# Changing an antibody Fv against an archaeal AsnC/Lrp protein

The target is a transcription regulator AsnC/Lrp ligand binding domain-containing protein from a Thorarchaeota archaeon.

Target sequence, possibly a single domain (residues cited without a prefix): MIVVKIFLTIKVEPNYTDTVLSQLRSFKEVSQTCLVDRGCYDIIAIIDVESFEDYRVFSVDTLAKLSHLEDYTSFITLGV

Starting Fv (heavy chain H: and light chain L:, each numbered sequentially): VH: QVQLQQSGAELSKPGASVKMSCKASGYTFTSYYMHWIKQRPGQGLEWIGYIYPKFDKIEYNQNFKDKATLTADKSSSTAYMELSSLTSEDSAVYYCARLKATNNYWGQGTTLTVSS VL: DIQLTQSPSSLAVSAGDNVTMSCKSSQSVFDSHVGLNLLAWYQQKPGQSPKLLIYWASSRASGVPDRFTGSGSGTDFTLTISRVQVEDLAIYYCHQYYKGDTFGGGTKLEIK

Structure prediction before any mutation:
Amino acid sequence: MIVVKIFLTIKVEPNYTDTVLSQLRSFKEVSQTCLVDRGCYDIIAIIDVESFEDYRVFSVDTLAKLSHLEDYTSFITLGV
Amino acid sequence: QVQLQQSGAELSKPGASVKMSCKASGYTFTSYYMHWIKQRPGQGLEWIGYIYPKFDKIEYNQNFKDKATLTADKSSSTAYMELSSLTSEDSAVYYCARLKATNNYWGQGTTLTVSS
Amino acid sequence: DIQLTQSPSSLAVSAGDNVTMSCKSSQSVFDSHVGLNLLAWYQQKPGQSPKLLIYWASSRASGVPDRFTGSGSGTDFTLTISRVQVEDLAIYYCHQYYKGDTFGGGTKLEIK
Repeated sequence: MIVVKIFLTIKVEPNYTDTVLSQLRSFKEVSQTCLVDRGCYDIIAIIDVESFEDYRVFSVDTLAKLSHLEDYTSFITLGV
Repeated sequence: QVQLQQSGAELSKPGASVKMSCKASGYTFTSYYMHWIKQRPGQGLEWIGYIYPKFDKIEYNQNFKDKATLTADKSSSTAYMELSSLTSEDSAVYYCARLKATNNYWGQGTTLTVSS
Repeated sequence: DIQLTQSPSSLAVSAGDNVTMSCKSSQSVFDSHVGLNLLAWYQQKPGQSPKLLIYWASSRASGVPDRFTGSGSGTDFTLTISRVQVEDLAIYYCHQYYKGDTFGGGTKLEIK
């Protein structure tokens, strides 16, 4: 079974990083998260889905509606 | 199979409140937004708001912020909408719907009649 | 809020005709995170709940005949029904879900 992996970089409203991190970790699509100490991002997440359509649904229905996200950017991996 | 079963028709008087229900089955209730939509007789669809049961996150259409209250009971997989201070303008069919980008499920609707 | 304006408000055609209806939004509904226009089309037959026809402006939902075609981008969207059949008698609504949720006023299709 092919798993599509999306690398997600996330900027969060000040003081809400722990809240957003906890919410992200609760989604089955989110396989990994880490905090970023420097740069333009606060969280890096790995999204594992069965298809690119599933990622688009997750982005539209879930990520776009999370509170306290300032922005996010996805990088689609081409496999391992 | 996914089903949204709404509570039965309501007859209410002006100034009262009513609480209607939407029981979900066939999917993980807490993992999806539940939307509520109003349709007056012969009129179009009007979005009321949604609730995301996992986080108890609620968003309202500005026009319904003082009219509707959305809640959910995770243990019974049931969403609720309460309408307060009823007027004749609240007479409508109210739908609950699980609106995913690619796949939607709608309840059968609950008819509310507000009369003197 | 993003407003949706549908036109025409109603039309009547003969079975077998092709019809086109328009949905215009006050703001772009394009979501750059996924590269998609977040606009849907619904069919509501008399006495029924709405049914999803088109999502992401141009993708047909499961079980929807290929005579239903969605097109457009940004702010201007079109639903086309080719070879209209009697069972297509309905009101058609557009719905945006980019920022909040908004429905258009509907286009009523009648079959002569």

Every structure here, and every verdict on binding, is computed rather than measured.

## L:tyrosine 55 to glutamate

We begin with L:Tyr55, a framework residue that hydrogen-bonds to the target's Glu53, and change it to glutamate. Predicted binding is greatly reduced. The mutant cannot be placed reliably on the target, plausibly because like charges now repel. The starting design remains the running best.

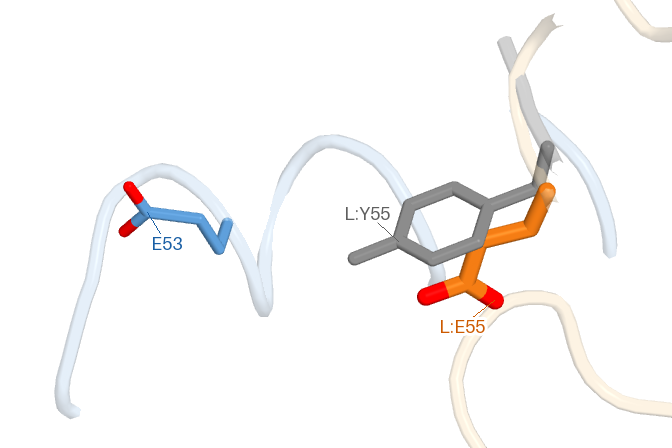
L:tyrosine 55 to glutamate beside Glu53, with the old side chain gray, the new one orange and target residues blue. In every panel, a dashed line is a polar contact in that particular model; the text follows the consensus of the predictions, so the two can differ.

## H:alanine 101 to glutamate

In CDR-H3, the backbone of H:Ala101 hydrogen-bonds to the target's Asp61. With glutamate here, predicted binding is sharply reduced. No trustworthy complex emerges, but a longer, acidic side chain probably sits poorly beside an aspartate.

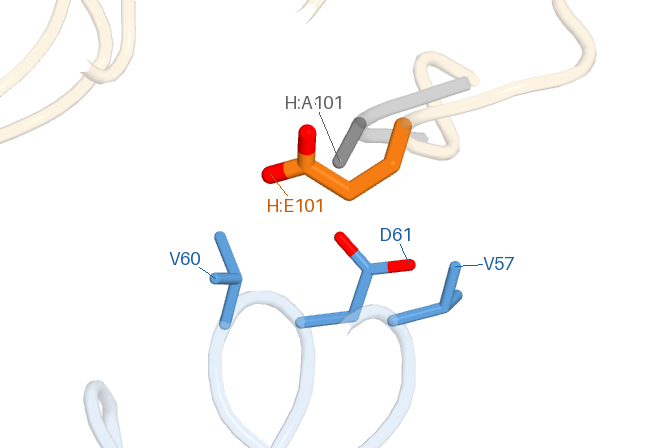
H:alanine 101 to glutamate, with the target's Val57, Val60 and Asp61.

## H:phenylalanine 55 to methionine and H:leucine 99 to phenylalanine

This mutant puts methionine in place of H:Phe55, which rests on Gln23 and Phe27, and phenylalanine in place of H:Leu99, which has no lasting target contact. Predicted binding is reduced.

The methionine only grazes Ser22, Gln23 and Ser26, and H:Phe99 finds no partner, although H:Lys100 now leans on Val57. Lost aromatic packing may be the cost, but we cannot separate the changes.

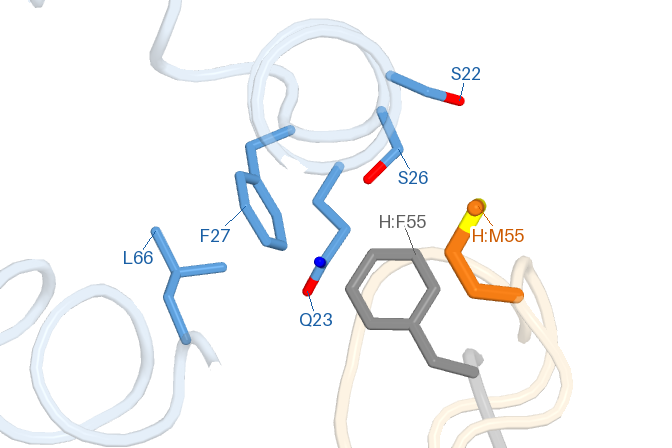
H:phenylalanine 55 to methionine, with the target's Ser22, Gln23, Ser26, Phe27 and Leu66.

## H:alanine 101 to serine

Let's return to H:Ala101, with its backbone bond to Asp61, and try serine. Predicted binding is improved. The backbone bond survives, and the new hydroxyl also bonds to Asp61. A small hydrogen-bond donor seems well suited to this carboxylate, and H:Ser101 joins the running best.

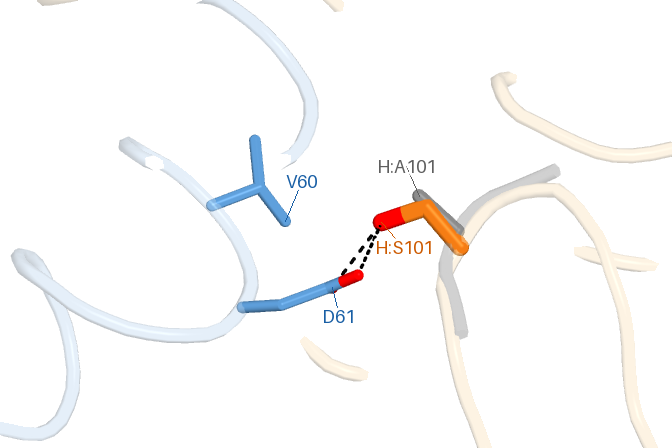
H:alanine 101 to serine, with the target's Val60 and Asp61.

## H:lysine 57 to tyrosine

In CDR-H2, H:Lys57 donates a hydrogen bond to the backbone of Lys65. When it becomes tyrosine, predicted binding is reduced. The tyrosine bonds to Ser67 and lies against it, while H:Tyr50 settles on Lys65. Apparently these gains do not replace the lysine's backbone bond or its charge.

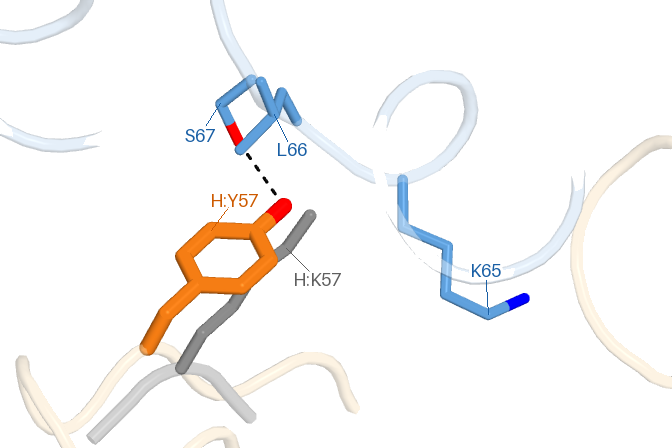
H:lysine 57 to tyrosine, with the target's Lys65, Leu66 and Ser67.

## L:tryptophan 56 to glutamate

L:Trp56, in CDR-L2, lies across Glu53, Arg56 and Val57 on a target helix. We change it to glutamate, and predicted binding is greatly reduced.

The glutamate holds no lasting contact, and L:Val34 and L:Leu36 come away from Arg56 too. The broad ring probably supports this whole patch, while an acid risks repulsion from Glu53.

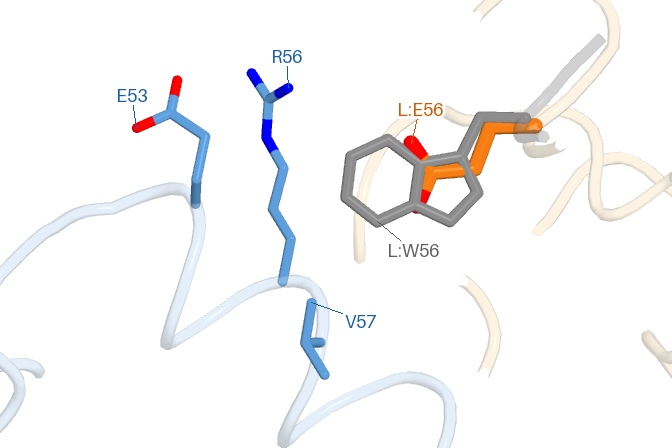
L:tryptophan 56 to glutamate, with the target's Glu53, Arg56 and Val57.

## L:leucine 38 to valine

Next we shorten L:Leu38, a CDR-L1 residue touching Val60, to valine. Predicted binding is improved, so we carry L:Val38 forward. It still touches Val60, while L:Val34 loses that contact and H:Tyr50 gains one with Lys65. These shifts do not clearly explain the improvement.

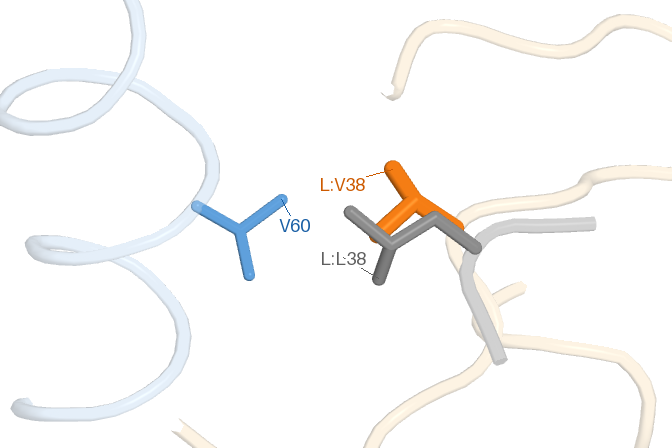
L:leucine 38 to valine, with the target's Val60.

## H:tyrosine 52 to glutamine

H:Tyr52 sits against the target's Phe27. What happens with glutamine? Predicted binding is essentially unchanged, and we keep the tyrosine. Glutamine makes no persistent contact, which suggests that this particular ring contact contributes little.

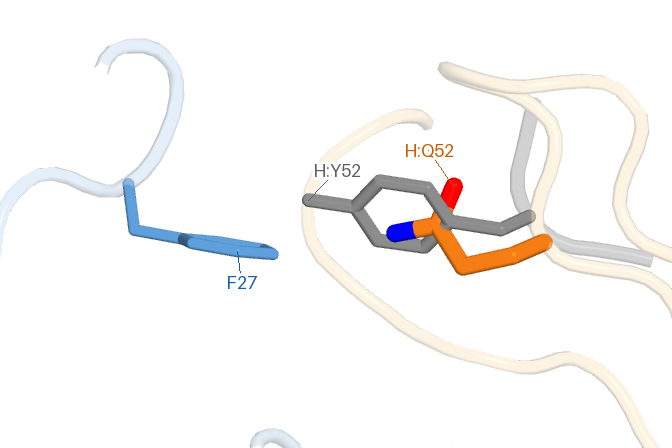
H:tyrosine 52 to glutamine, with the target's Phe27.

## H:lysine 100 to leucine and L:histidine 33 to glutamine

H:Lys100, which just brushes Val57 and Asp61, becomes leucine. L:His33, which lies against Tyr72 and hydrogen-bonds to its backbone and to Asp71, becomes glutamine. Together they leave predicted binding reduced.

The leucine skims Asp61, and the backbone of L:Val34 gains a bond to Arg56. The glutamine preserves the Tyr72 contacts but loses Asp71. That loss is a plausible cause, though neither change is tested alone.

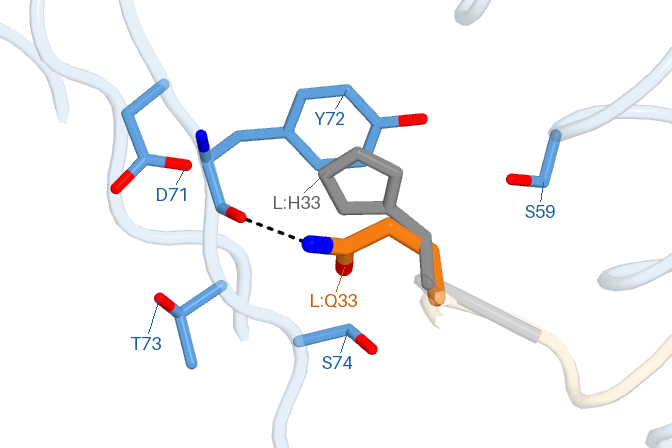
L:histidine 33 to glutamine, with target residues including Asp71 and Tyr72.

## L:tyrosine 55 to asparagine

In the running best, L:Tyr55 only grazes Glu53. With asparagine there, predicted binding is reduced. The shorter residue has no stable contact, although L:Trp56 gains a bond to Glu53 and, along with L:Val34, meets Val60.

Since a neutral replacement also hurts, the tyrosine's bulk may matter in a way its light contact does not reveal.

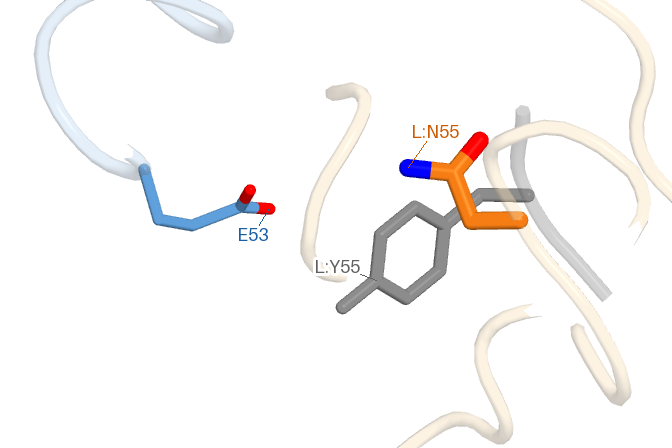
L:tyrosine 55 to asparagine, with the target's Glu53.

## H:tyrosine 33 to leucine and H:lysine 100 to threonine

Now leucine replaces H:Tyr33, which rests on Lys65 from CDR-H1, and threonine replaces H:Lys100, at the fringe of Val57 and Asp61. Predicted binding is improved, and both changes enter the running best.

The leucine still rests on Lys65, and the threonine brushes Asp61. Nearby, H:Tyr52 moves from Phe27 to Lys65, which H:Tyr50 releases. H:Lys54 now presses on Phe27, and H:Phe55 reaches Leu66. The benefit may come from this repacking, but we cannot credit either change alone.

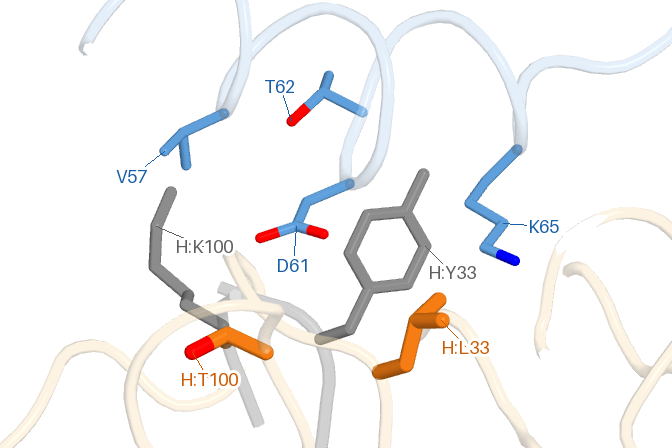
H:tyrosine 33 to leucine and H:lysine 100 to threonine, with the target's Val57, Asp61, Thr62 and Lys65.

## H:leucine 33 to isoleucine and H:serine 101 to glycine

We change H:Leu33, against Lys65, to isoleucine, and H:Ser101, bonded to Asp61, to glycine. For this pair, predicted binding is reduced.

Isoleucine keeps the Lys65 contact, but glycine holds Asp61 only through its backbone, and L:Tyr97 loses a backbone bond to Lys65. Given serine's earlier advantage over alanine, the missing hydroxyl is a likely cause, though isoleucine may contribute.

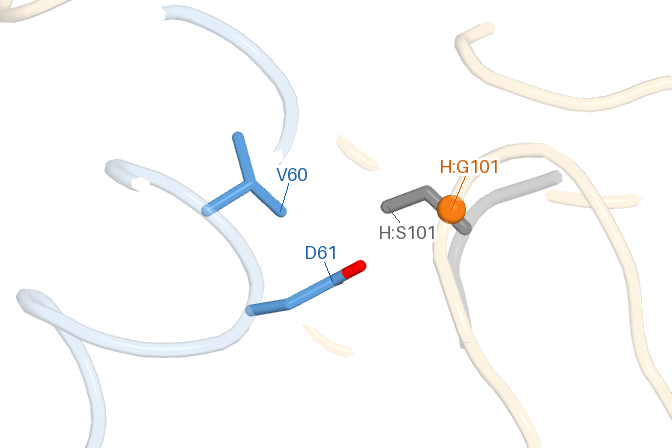
H:serine 101 to glycine, with the target's Val60 and Asp61.

## H:tyrosine 50 to phenylalanine and L:leucine 36 to tryptophan

Here H:Tyr50, in faint contact with Lys65, becomes phenylalanine, and L:Leu36, lying on Arg56, becomes tryptophan. Predicted binding is about unchanged, so neither is kept.

The phenylalanine closes on Lys65 and L:Val34 regains Val60, but the new tryptophan only skims Arg56, and L:Trp56 leaves Glu53. Gains and losses may cancel.

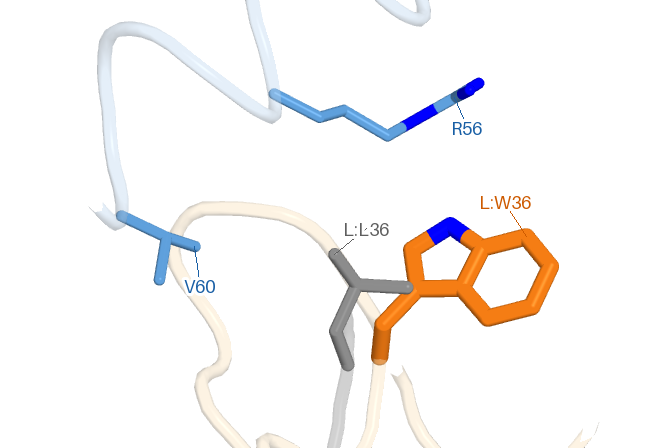
L:leucine 36 to tryptophan, with the target's Arg56 and Val60.

## L:valine 38 to leucine

Suppose we return L:Val38, still against Val60, to its original leucine. Predicted binding is effectively unchanged, and valine stays.

Leucine also touches Val60. L:Val34 gains Val60 and a backbone bond to Arg56, H:Lys57 leans on Lys65, and L:Tyr97 loses its bond to Lys65. Valine's earlier advantage may therefore depend on the surrounding design.

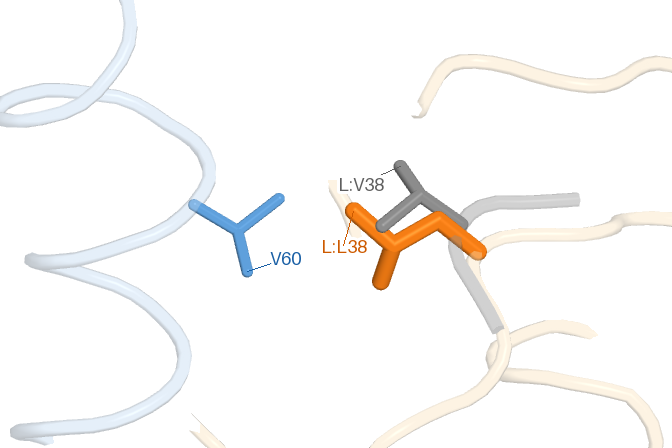
L:valine 38 to leucine, with the target's Val60.

## H:serine 101 to aspartate and L:leucine 36 to arginine

Aspartate now replaces H:Ser101, the partner of Asp61, and arginine replaces L:Leu36, which lies on Arg56. Predicted binding is severely reduced. We have no dependable structure to inspect, but each change brings a charge toward a like charge, so either or both could repel the target.

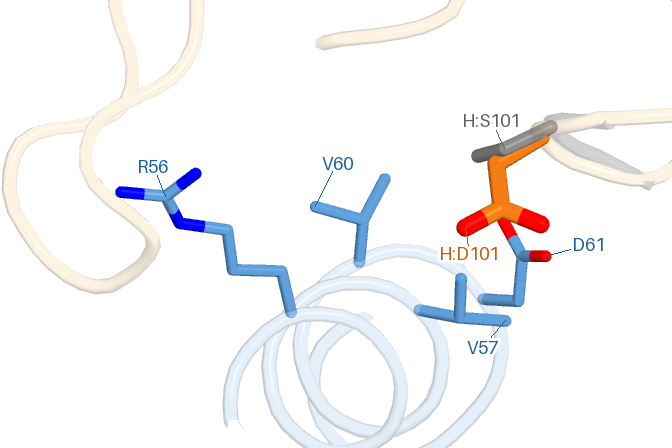
H:serine 101 to aspartate, laid onto the earlier design's pose, with the target's Arg56, Val57, Val60 and Asp61.

## L:leucine 36 to valine

Staying with L:Leu36 and its contact on Arg56, we try valine. This leaves predicted binding roughly unchanged, and leucine remains. Valine only brushes Arg56 and Val60, but L:Val34 reaches the target's Tyr55 and L:Trp56 reaches Val60, perhaps compensating.

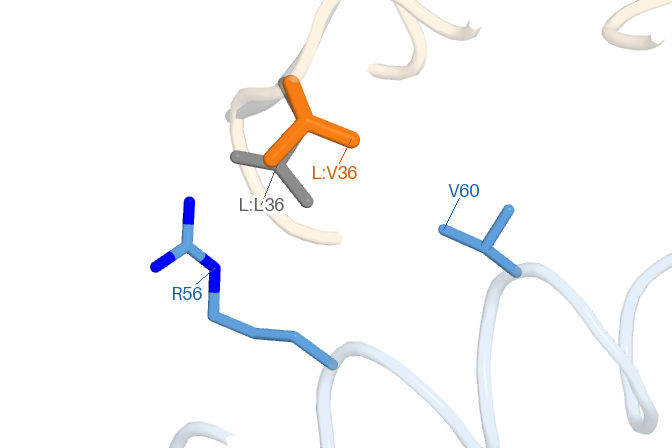
L:leucine 36 to valine, with the target's Arg56 and Val60.

## H:serine 101 to tyrosine

H:Ser101 holds Asp61 through backbone and side chain. With tyrosine in its place, predicted binding is greatly reduced.

The ring lies on Val60, and the bonds to Asp61 disappear. L:Trp56 loses Val57 and L:Tyr97 its bond to Lys65, despite gains elsewhere with Glu53, Val60 and Lys65. Tyrosine is probably too large to sit where serine does.

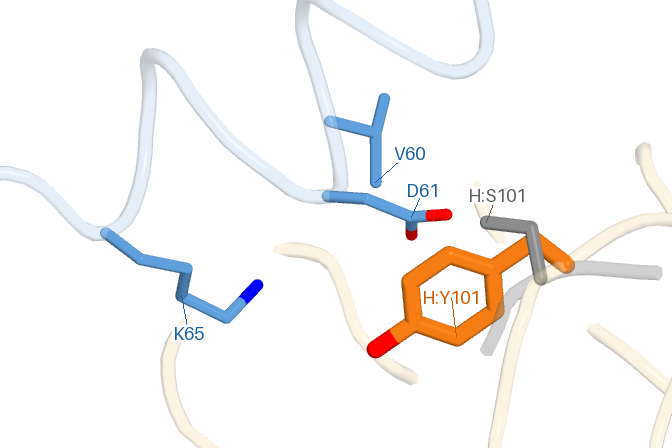
H:serine 101 to tyrosine, with the target's Val60, Asp61 and Lys65.

## H:lysine 54 to methionine

H:Lys54 bonds to the backbone of Ser26 and lies along Ser26 and Phe27. When we substitute methionine, predicted binding is about unchanged, and lysine stays. Methionine merely grazes both residues, so the lysine's contacts appear dispensable.

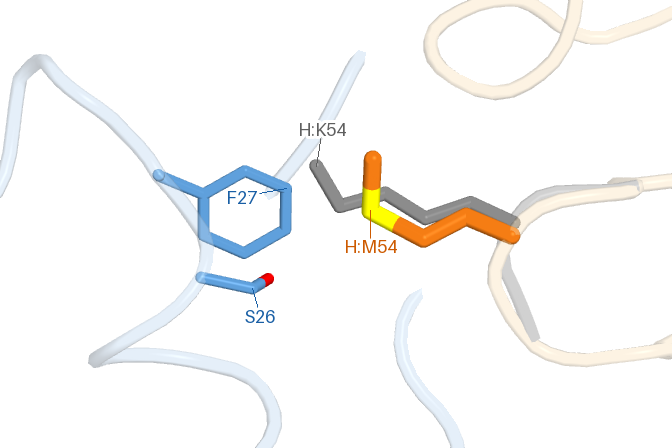
H:lysine 54 to methionine, with the target's Ser26 and Phe27.

## The overall best

The best design carries H:tyrosine 33 to leucine, H:lysine 100 to threonine, H:alanine 101 to serine and L:leucine 38 to valine. Its predicted binding is greatly improved over the start, and its interface is modelled with confidence.

Final sequence: VH: QVQLQQSGAELSKPGASVKMSCKASGYTFTSYLMHWIKQRPGQGLEWIGYIYPKFDKIEYNQNFKDKATLTADKSSSTAYMELSSLTSEDSAVYYCARLTSTNNYWGQGTTLTVSS VL: DIQLTQSPSSLAVSAGDNVTMSCKSSQSVFDSHVGLNVLAWYQQKPGQSPKLLIYWASSRASGVPDRFTGSGSGTDFTLTISRVQVEDLAIYYCHQYYKGDTFGGGTKLEIK

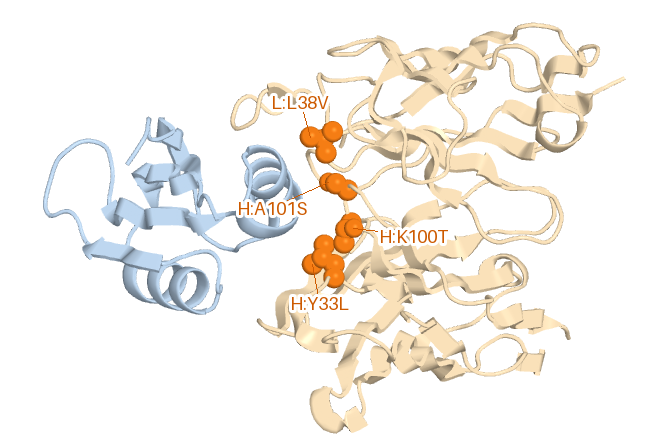
The whole final complex, with the target pale blue, the binder pale orange and side chains that differ from the start as orange spheres.

## What this target wants

So what do the predictions favor? Along the helical surface, they favor a small hydrogen-bond donor, H:Ser101, facing Asp61, and a broad aromatic, L:Trp56, across Glu53, Arg56 and Val57, with L:Tyr55 beside it. Nonpolar side chains at L:34, L:36 and L:38, together with L:Tyr97, cover Arg56 and Val60, with some freedom of size at L:36.

At the target's Lys65, the favored design packs with H:Leu33 and bonds to the backbone with H:Lys57. An aromatic H:Phe55 against Phe27 and L:His33 against Asp71 also look worth keeping, although the evidence for these two and for H:Leu33 comes from paired changes. H:52 and H:54 appear more tolerant.

Above all, the predictions argue against acids facing Glu53 or Asp61, bulk at H:101, and giving up the rings at L:55 and L:56.